Engineer: The site on this acylphosphatase, from Armatimonadota, is a largely helical surface where tryptophans and leucines lie among charged side chains. How does a nanobody cover the greasy parts while satisfying the charges?

The target: MAARGYVVRGTVQGVGFRMYVLRLGLGHGFKGEVWNRPDGAVEVVAEHEQAERLEWLLKALWDGPGEVREVVDRPLDDQGFAEFRIAHARRVL

The starting nanobody: QVQLQESGGGLVQPGGSLRLSCAASGTSSSLYFNGWYRQAPGKERELVASIKIFGSTTYAESVEGRFTISRDNVKNTLYLQMNSLKPEDTAMYYCRDRPSGSWGQGTQVTVSS

Modelled complex:
Amino acid sequence: MAARGYVVRGTVQGVGFRMYVLRLGLGHGFKGEVWNRPDGAVEVVAEHEQAERLEWLLKALWDGPGEVREVVDRPLDDQGFAEFRIAHARRVL
Amino acid sequence: QVQLQESGGGLVQPGGSLRLSCAASGTSSSLYFNGWYRQAPGKERELVASIKIFGSTTYAESVEGRFTISRDNVKNTLYLQMNSLKPEDTAMYYCRDRPSGSWGQGTQVTVSS
Repeated sequence: MAARGYVVRGTVQGVGFRMYVLRLGLGHGFKGEVWNRPDGAVEVVAEHEQAERLEWLLKALWDGPGEVREVVDRPLDDQGFAEFRIAHARRVL
Repeated sequence: QVQLQESGGGLVQPGGSLRLSCAASGTSSSLYFNGWYRQAPGKERELVASIKIFGSTTYAESVEGRFTISRDNVKNTLYLQMNSLKPEDTAMYYCRDRPSGSWGQGTQVTVSS
């Protein structure tokens, strides 16, 4: 299964961005998590059977609420998430 | 290796129509371009129209009702249909790759009698 991490920067916390990502995850067959980072970014980990859906998700993140200034992605090993959920904030390190 | 190419500009009379196209040259990979921008001489570049991946559209007030943005996902091409053109629509028109921030070279639209 393909997996990616995404870091979304801009005016993206407190604007409904995590709910937007949750709706994408539940609606489009992703598994993983989204959470607010202490540095103001929103981070996403997503897993999907089709690698091109992770590319689609990258584009959809640019369309999120607030003002998206940057999205940086990286490949990950899959962790075997059972669902897509909003998670608690994690340290930026 | 991949560049955005705008086309379809030209000289047209007031009330005329033009259709602009924006396409990627070469292999399309992580590009995301979903908006048309314009810049008139001595003015700042402004968003004219945008279309989200889900299909919803946004227009500048000055062009709403006259311009229509659309996208052909098979050709990965972004269009701007411009009807009822006015002299104040004269500008260089651009699309932009959002991830890289790179602009295309632009296509000139000139509306004059």

Analyst: The structures and binding outcomes are all computed, with no experiment behind them. Numbering runs sequentially along each chain, not by an antibody scheme.

In the nanobody's CDR1, Tyr32 lies against target Lys59, Trp62 and Asp63 and hydrogen-bonds to that aspartate. In CDR2, Lys52 touches target Asp63, Ile53 covers target Trp56, Lys59 and Ala60, and Phe54 meets target Tyr20, Leu24 and Trp56. In CDR3, Arg98 and Pro99 rest on target Trp62. Each candidate is compared with the parent, the best design so far.

Engineer: What happens with Y32H and I53V?

Analyst: Computed binding drops sharply, and no reliable pose emerges. Both edits shrink side chains beside target Lys59, which may loosen the fit, but this candidate cannot separate their effects.

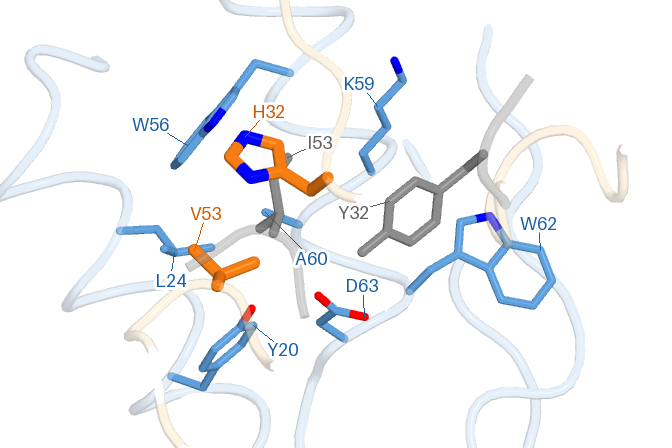
Y32H and I53V near target Trp56, Lys59, Trp62 and Asp63, with old side chains gray, new ones orange and target residues blue. Throughout, dashed lines are the polar contacts of just the one model drawn; some don't hold up in repeat predictions, and the text doesn't count them.

Engineer: And L31W with R98Y?

Analyst: The pair is strongly disfavored by the calculation, leaving the placement uncertain. Binder Leu31 only grazes target Lys59, whereas Arg98 contacts target Trp62 and hydrogen-bonds to its backbone. Tyrosine may fail to replace that flexible donor, or the tryptophan may crowd CDR1.

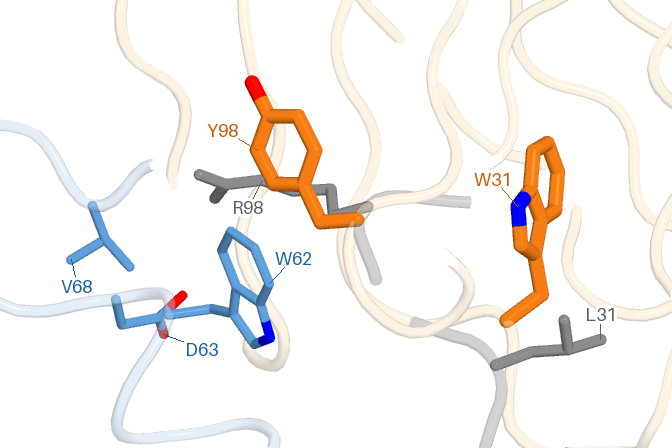
L31W and R98Y with target Trp62, Asp63 and Val68.

Engineer: How about F54E and R98K?

Analyst: This candidate is predicted to bind better and becomes the parent. Like arginine, binder Lys98 touches target Trp62 and hydrogen-bonds to its backbone. Binder Glu54 keeps target Trp56 but gives up the phenylalanine's contacts with Tyr20 and Leu24. The contacts don't explain the gain, and neither edit can take sole credit.

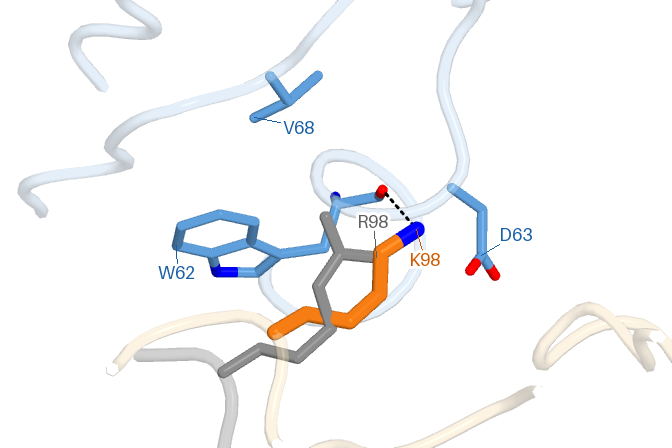
R98K beside target Trp62, Asp63 and Val68.

Engineer: What do Y32S and N34R do in CDR1?

Analyst: They are predicted to weaken binding greatly, with no dependable pose. In the parent, binder Tyr32 and Asn34 both hydrogen-bond to target Asp63. Serine removes the ring, and arginine, though attractive to an aspartate, may be too long for asparagine's place.

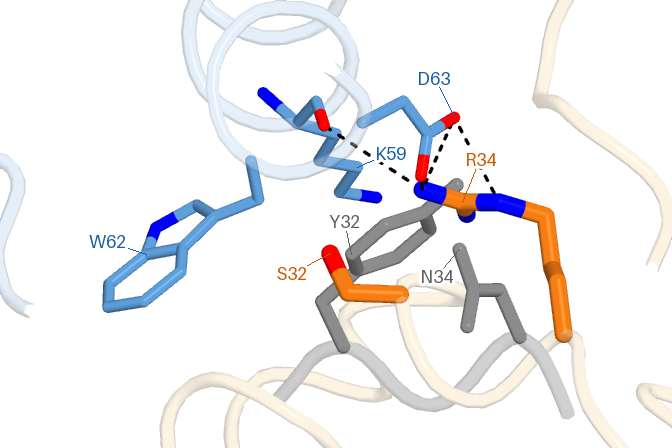
Y32S and N34R near target Lys59, Trp62 and Asp63.

Engineer: What about I53M alone?

Analyst: Computed binding goes up, and the edit is carried forward. Binder Met53 covers target Trp56, Lys59 and Ala60 as isoleucine does, and keeps the backbone hydrogen bond to Asp63. Neighboring binder Glu54 now reaches target Leu24. A flexible, unbranched side chain probably settles more easily into this patch.

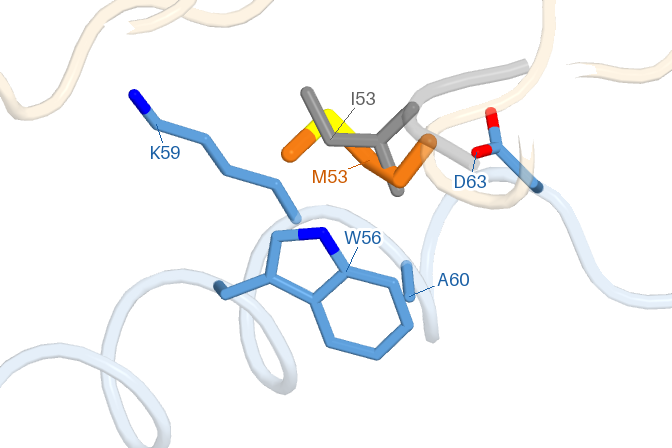
I53M among target Trp56, Lys59, Ala60 and Asp63.

Engineer: Suppose we add S30R and F33A.

Analyst: The calculation favors them, so both join the parent. Neither old CDR1 residue holds a steady target contact, nor does Ala33. Binder Arg30, however, forms salt bridges with target Glu55 and Asp73 and leans on Leu58, despite the like charge of target Arg4 nearby. In the binder's framework, Asn76 gains a hydrogen bond to target Lys59, while Arg71 comes close to that same positive charge. The salt bridges are a plausible cause, though F33A could help by reshaping the loop.

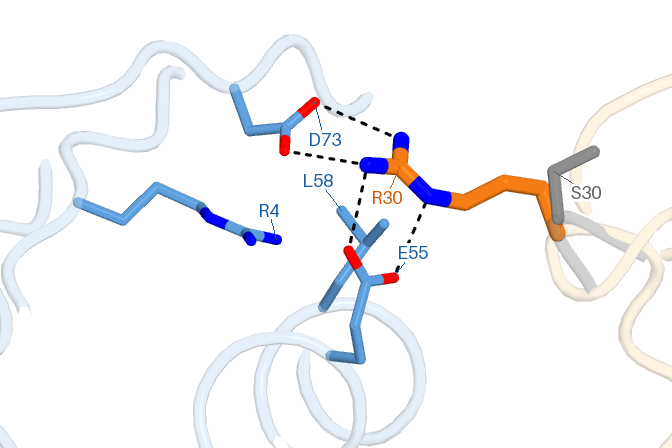
S30R with target Arg4, Glu55, Leu58 and Asp73.

Engineer: How do K52Y and P99F fare?

Analyst: This candidate is predicted to bind worse. Binder Tyr52 still touches target Asp63 but lacks lysine's complementary charge, and Phe99 adds target Leu58 to proline's contact with Trp62. Binder Glu54 gains a salt bridge to target Arg23 and contact with Trp56, yet binder Lys98 leaves target Trp62 and binder Asn76 loses its hydrogen bond. The rings may shift the whole fit.

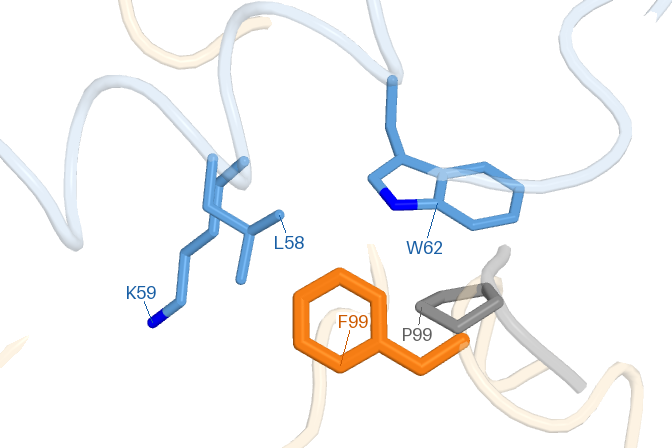
P99F beside target Leu58, Lys59 and Trp62.

Engineer: What comes of R30G with N34R?

Analyst: Computed binding falls steeply, and the complex has no trustworthy arrangement. Glycine cannot make binder Arg30's salt bridges, and arginine replaces Asn34, a compact partner for target Asp63. Either change could be responsible.

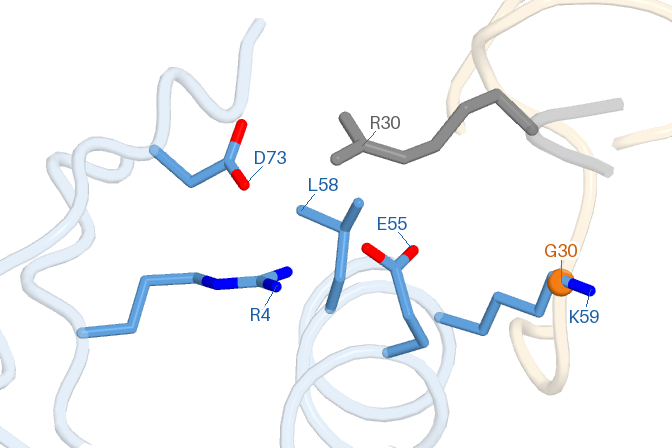
R30G overlaid on the parent's pose, near target Arg4, Glu55, Leu58 and Asp73.

Engineer: And Y32G with K52P?

Analyst: These are computed to be highly unfavorable, without a settled pose. Both replace binder side chains that touch target Asp63. Glycine also adds flexibility to CDR1, while proline may distort the CDR2 backbone.

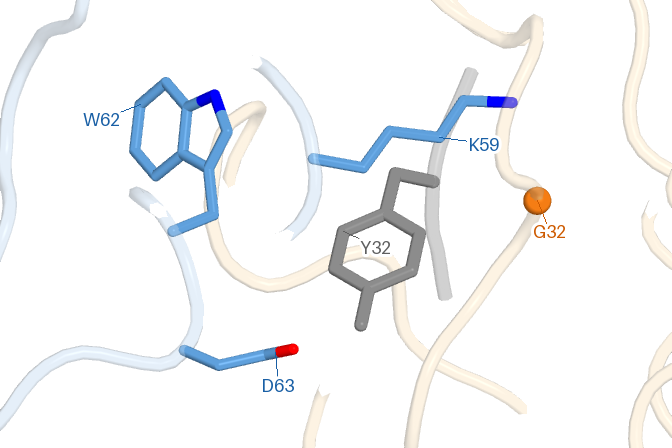
Y32G overlaid on the parent's pose, with target Lys59, Trp62 and Asp63.

Engineer: What does K52R do by itself?

Analyst: Predicted binding is essentially unchanged, so the parent keeps lysine. Binder Arg52 preserves the contact with target Asp63 and adds a hydrogen bond to its backbone, without evident benefit. Either long, positive side chain seems to suit this spot.

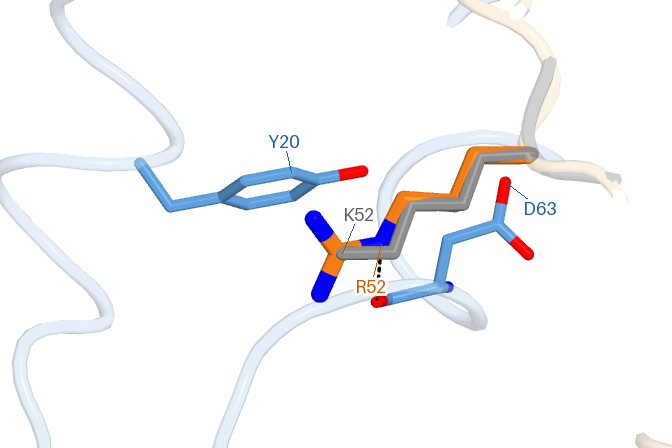
K52R with target Tyr20 and Asp63.

Engineer: How about R30Q and Y32S?

Analyst: The candidate is predicted to bind far worse and cannot be placed reliably. Glutamine lacks the charge that pairs with target Glu55 and Asp73, and serine is probably too short to span target Lys59, Trp62 and Asp63 as tyrosine does.

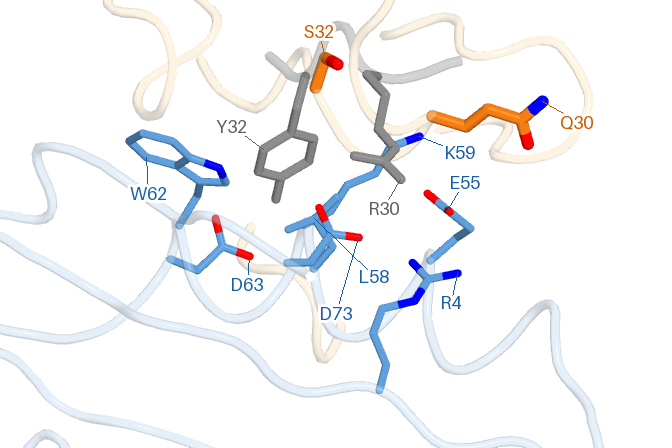
R30Q and Y32S overlaid on the parent's pose, near target Glu55, Lys59, Trp62, Asp63 and Asp73.

Engineer: Then Y32K with N34Q?

Analyst: The calculation heavily disfavors them and finds no convincing pose. Both new side chains can donate hydrogen bonds, so that ability alone appears insufficient at target Asp63. Lysine also brings a positive charge toward target Lys59, and glutamine lengthens the amide's reach.

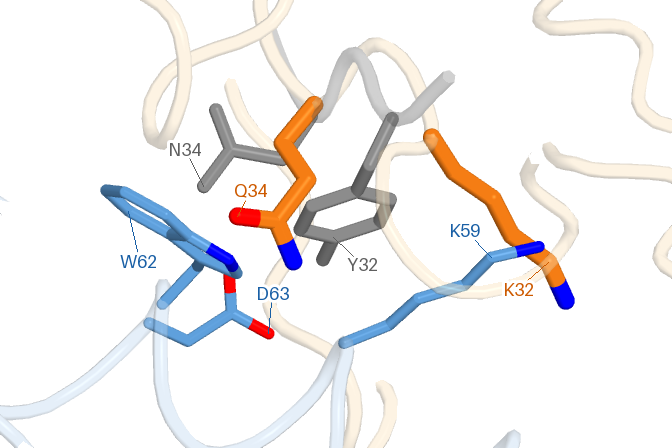
Y32K and N34Q overlaid on the parent's pose, beside target Lys59, Trp62 and Asp63.

Engineer: What about S29I and K98G?

Analyst: Computed binding goes down a long way, and the pose becomes uncertain. In the parent, binder Ser29 hydrogen-bonds through its backbone to target Lys59, and Lys98 rests on target Trp62. Branched isoleucine might disturb the former, while glycine removes the side chain behind the latter.

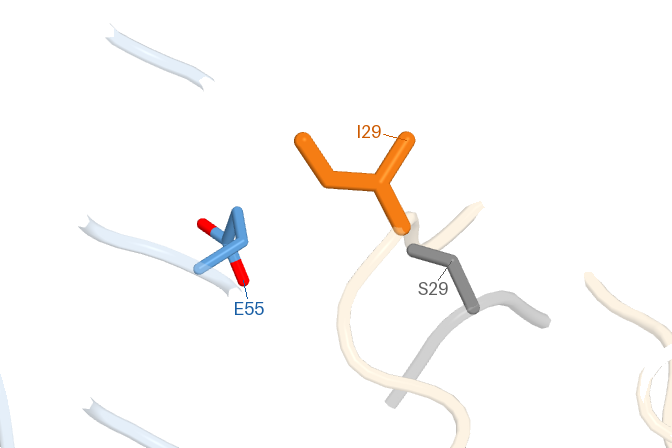
S29I near target Glu55.

Engineer: And L31Y with E54I?

Analyst: Predicted binding stays about level, and neither edit is kept. Binder Tyr31 only brushes target Lys59, as leucine does. Binder Ile54 touches target Trp56 in place of glutamate's contact with Leu24. Binder Arg30 loses target Leu58, and binder Lys98 loses target Trp62. Extra hydrophobic character at position 54 brings no evident reward in this pairing.

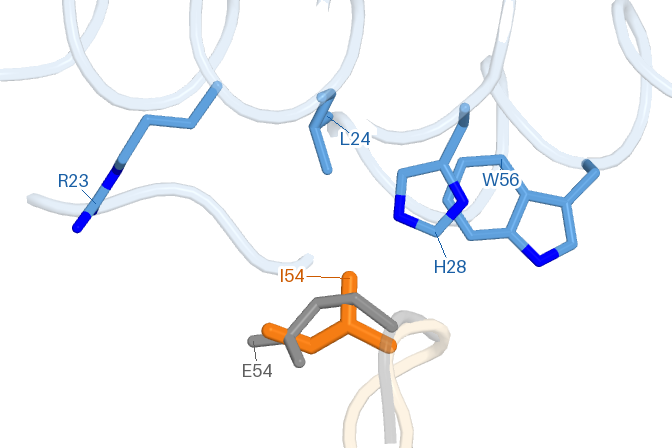
E54I among target Arg23, Leu24, His28 and Trp56.

Engineer: What does Y32H do alone?

Analyst: The calculation is about indifferent, so tyrosine stays. Binder His32 keeps target Lys59 and the hydrogen bond to Asp63, gives up Trp62, and adds a hydrogen bond to Lys59's backbone. Binder Glu54 gains target Trp56, while binder Asn76 loses its hydrogen bond. A smaller polar ring apparently suffices. That casts suspicion on I53V in the first candidate, although the parent differs.

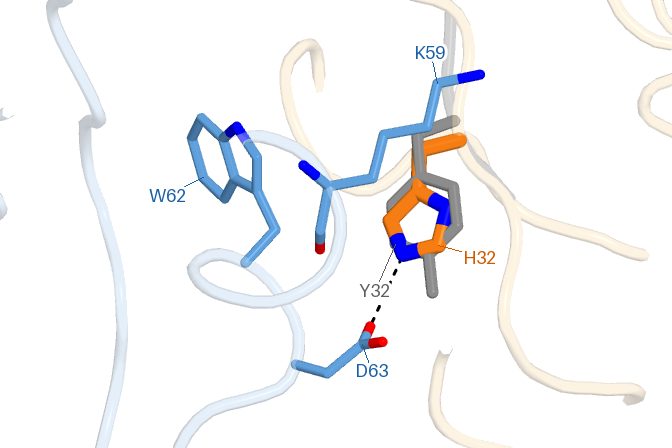
Y32H beside target Lys59, Trp62 and Asp63.

Engineer: How does K52R with P99W turn out?

Analyst: It is predicted to weaken binding substantially. Binder Arg52 still touches target Asp63, and Trp99 reaches target Leu58 as well as Trp62. Binder Arg30 gains packing against target Glu55, but binder Glu54 loses target Leu24. Since K52R alone is neutral, the tryptophan is the likelier cause.

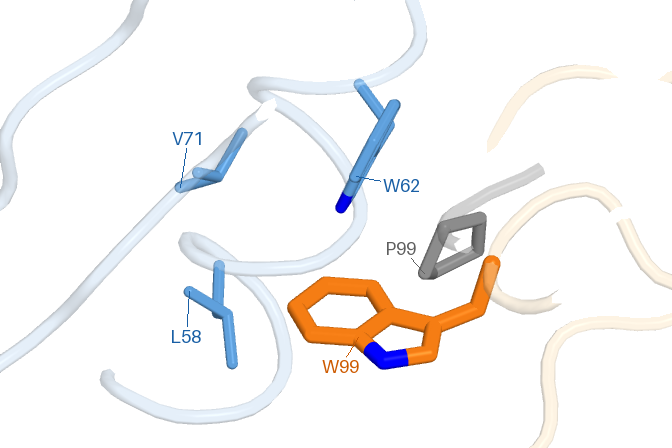
P99W with target Leu58, Trp62 and Val71.

Engineer: What about S29Q and R30Y?

Analyst: The pair is computed to be unfavorable. Binder Gln29 loses the backbone hydrogen bond and merely skims target Glu55, Leu58 and Lys59. Binder Tyr30 keeps target Leu58 and hydrogen-bonds to Asp73, but cannot form salt bridges. Binder Lys98 also slips off target Trp62. Losing the charge pairing plausibly contributes, though the edits are not separated.

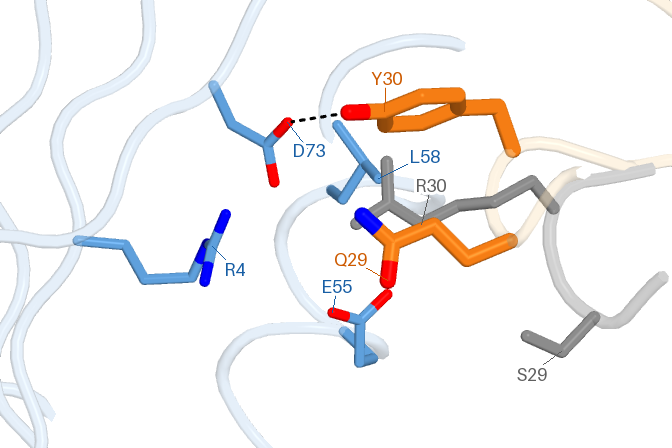
S29Q and R30Y near target Arg4, Glu55, Leu58 and Asp73.

Engineer: And P99Y by itself?

Analyst: Computed binding goes down markedly. Binder Tyr99 adds target Leu58 to the Trp62 contact, while binder Asn76 loses its hydrogen bond to target Lys59. Every candidate with an aromatic residue here reaches Leu58 and is disfavored, and this one isolates the edit. Proline's compact shape or its restraint on CDR3 probably matters more than added contact.

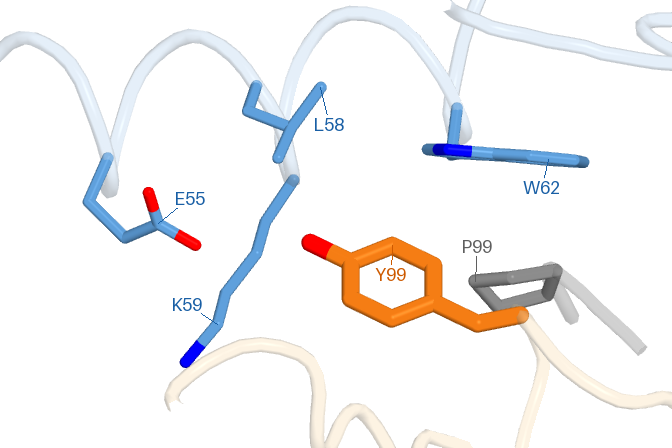
P99Y among target Glu55, Leu58, Lys59 and Trp62.

Engineer: Which design is best overall?

Analyst: The one carrying S30R, F33A, I53M, F54E and R98K. It is predicted to bind far better than the start, with a confidently modelled interface.

Its sequence: QVQLQESGGGLVQPGGSLRLSCAASGTSSRLYANGWYRQAPGKERELVASIKMEGSTTYAESVEGRFTISRDNVKNTLYLQMNSLKPEDTAMYYCRDKPSGSWGQGTQVTVSS

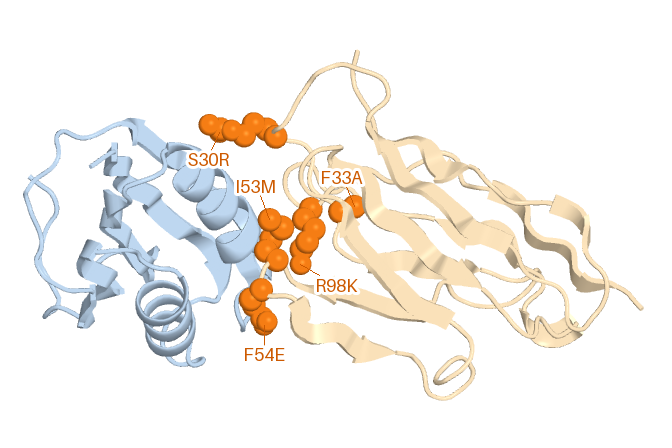
The final complex, with the target pale blue, the binder pale orange and side chains that differ from the start as orange spheres.

Engineer: So what does this target want from a binder?

Analyst: The predictions favor a close fit around target Lys59, Trp62 and Asp63. On the binder, that means a hydrogen-bonding ring at 32, tyrosine or histidine, with asparagine at 34 and lysine or arginine at 52, all meeting Asp63. They favor methionine at 53 over target Trp56 and Ala60, and lysine at 98 with proline at 99 against target Trp62. Arginine at 30 complements target Glu55 and Asp73, with serine retained at 29. Positions 31 and 54 look more tolerant.

The predictions argue most clearly against aromatic bulk at 99. They also disfavor every candidate that removes the ring at 32, lengthens Asn34 or removes the positive charge at 30, 52 or 98, though each of those changes comes paired with another edit. Added contacts alone do not ensure better computed binding.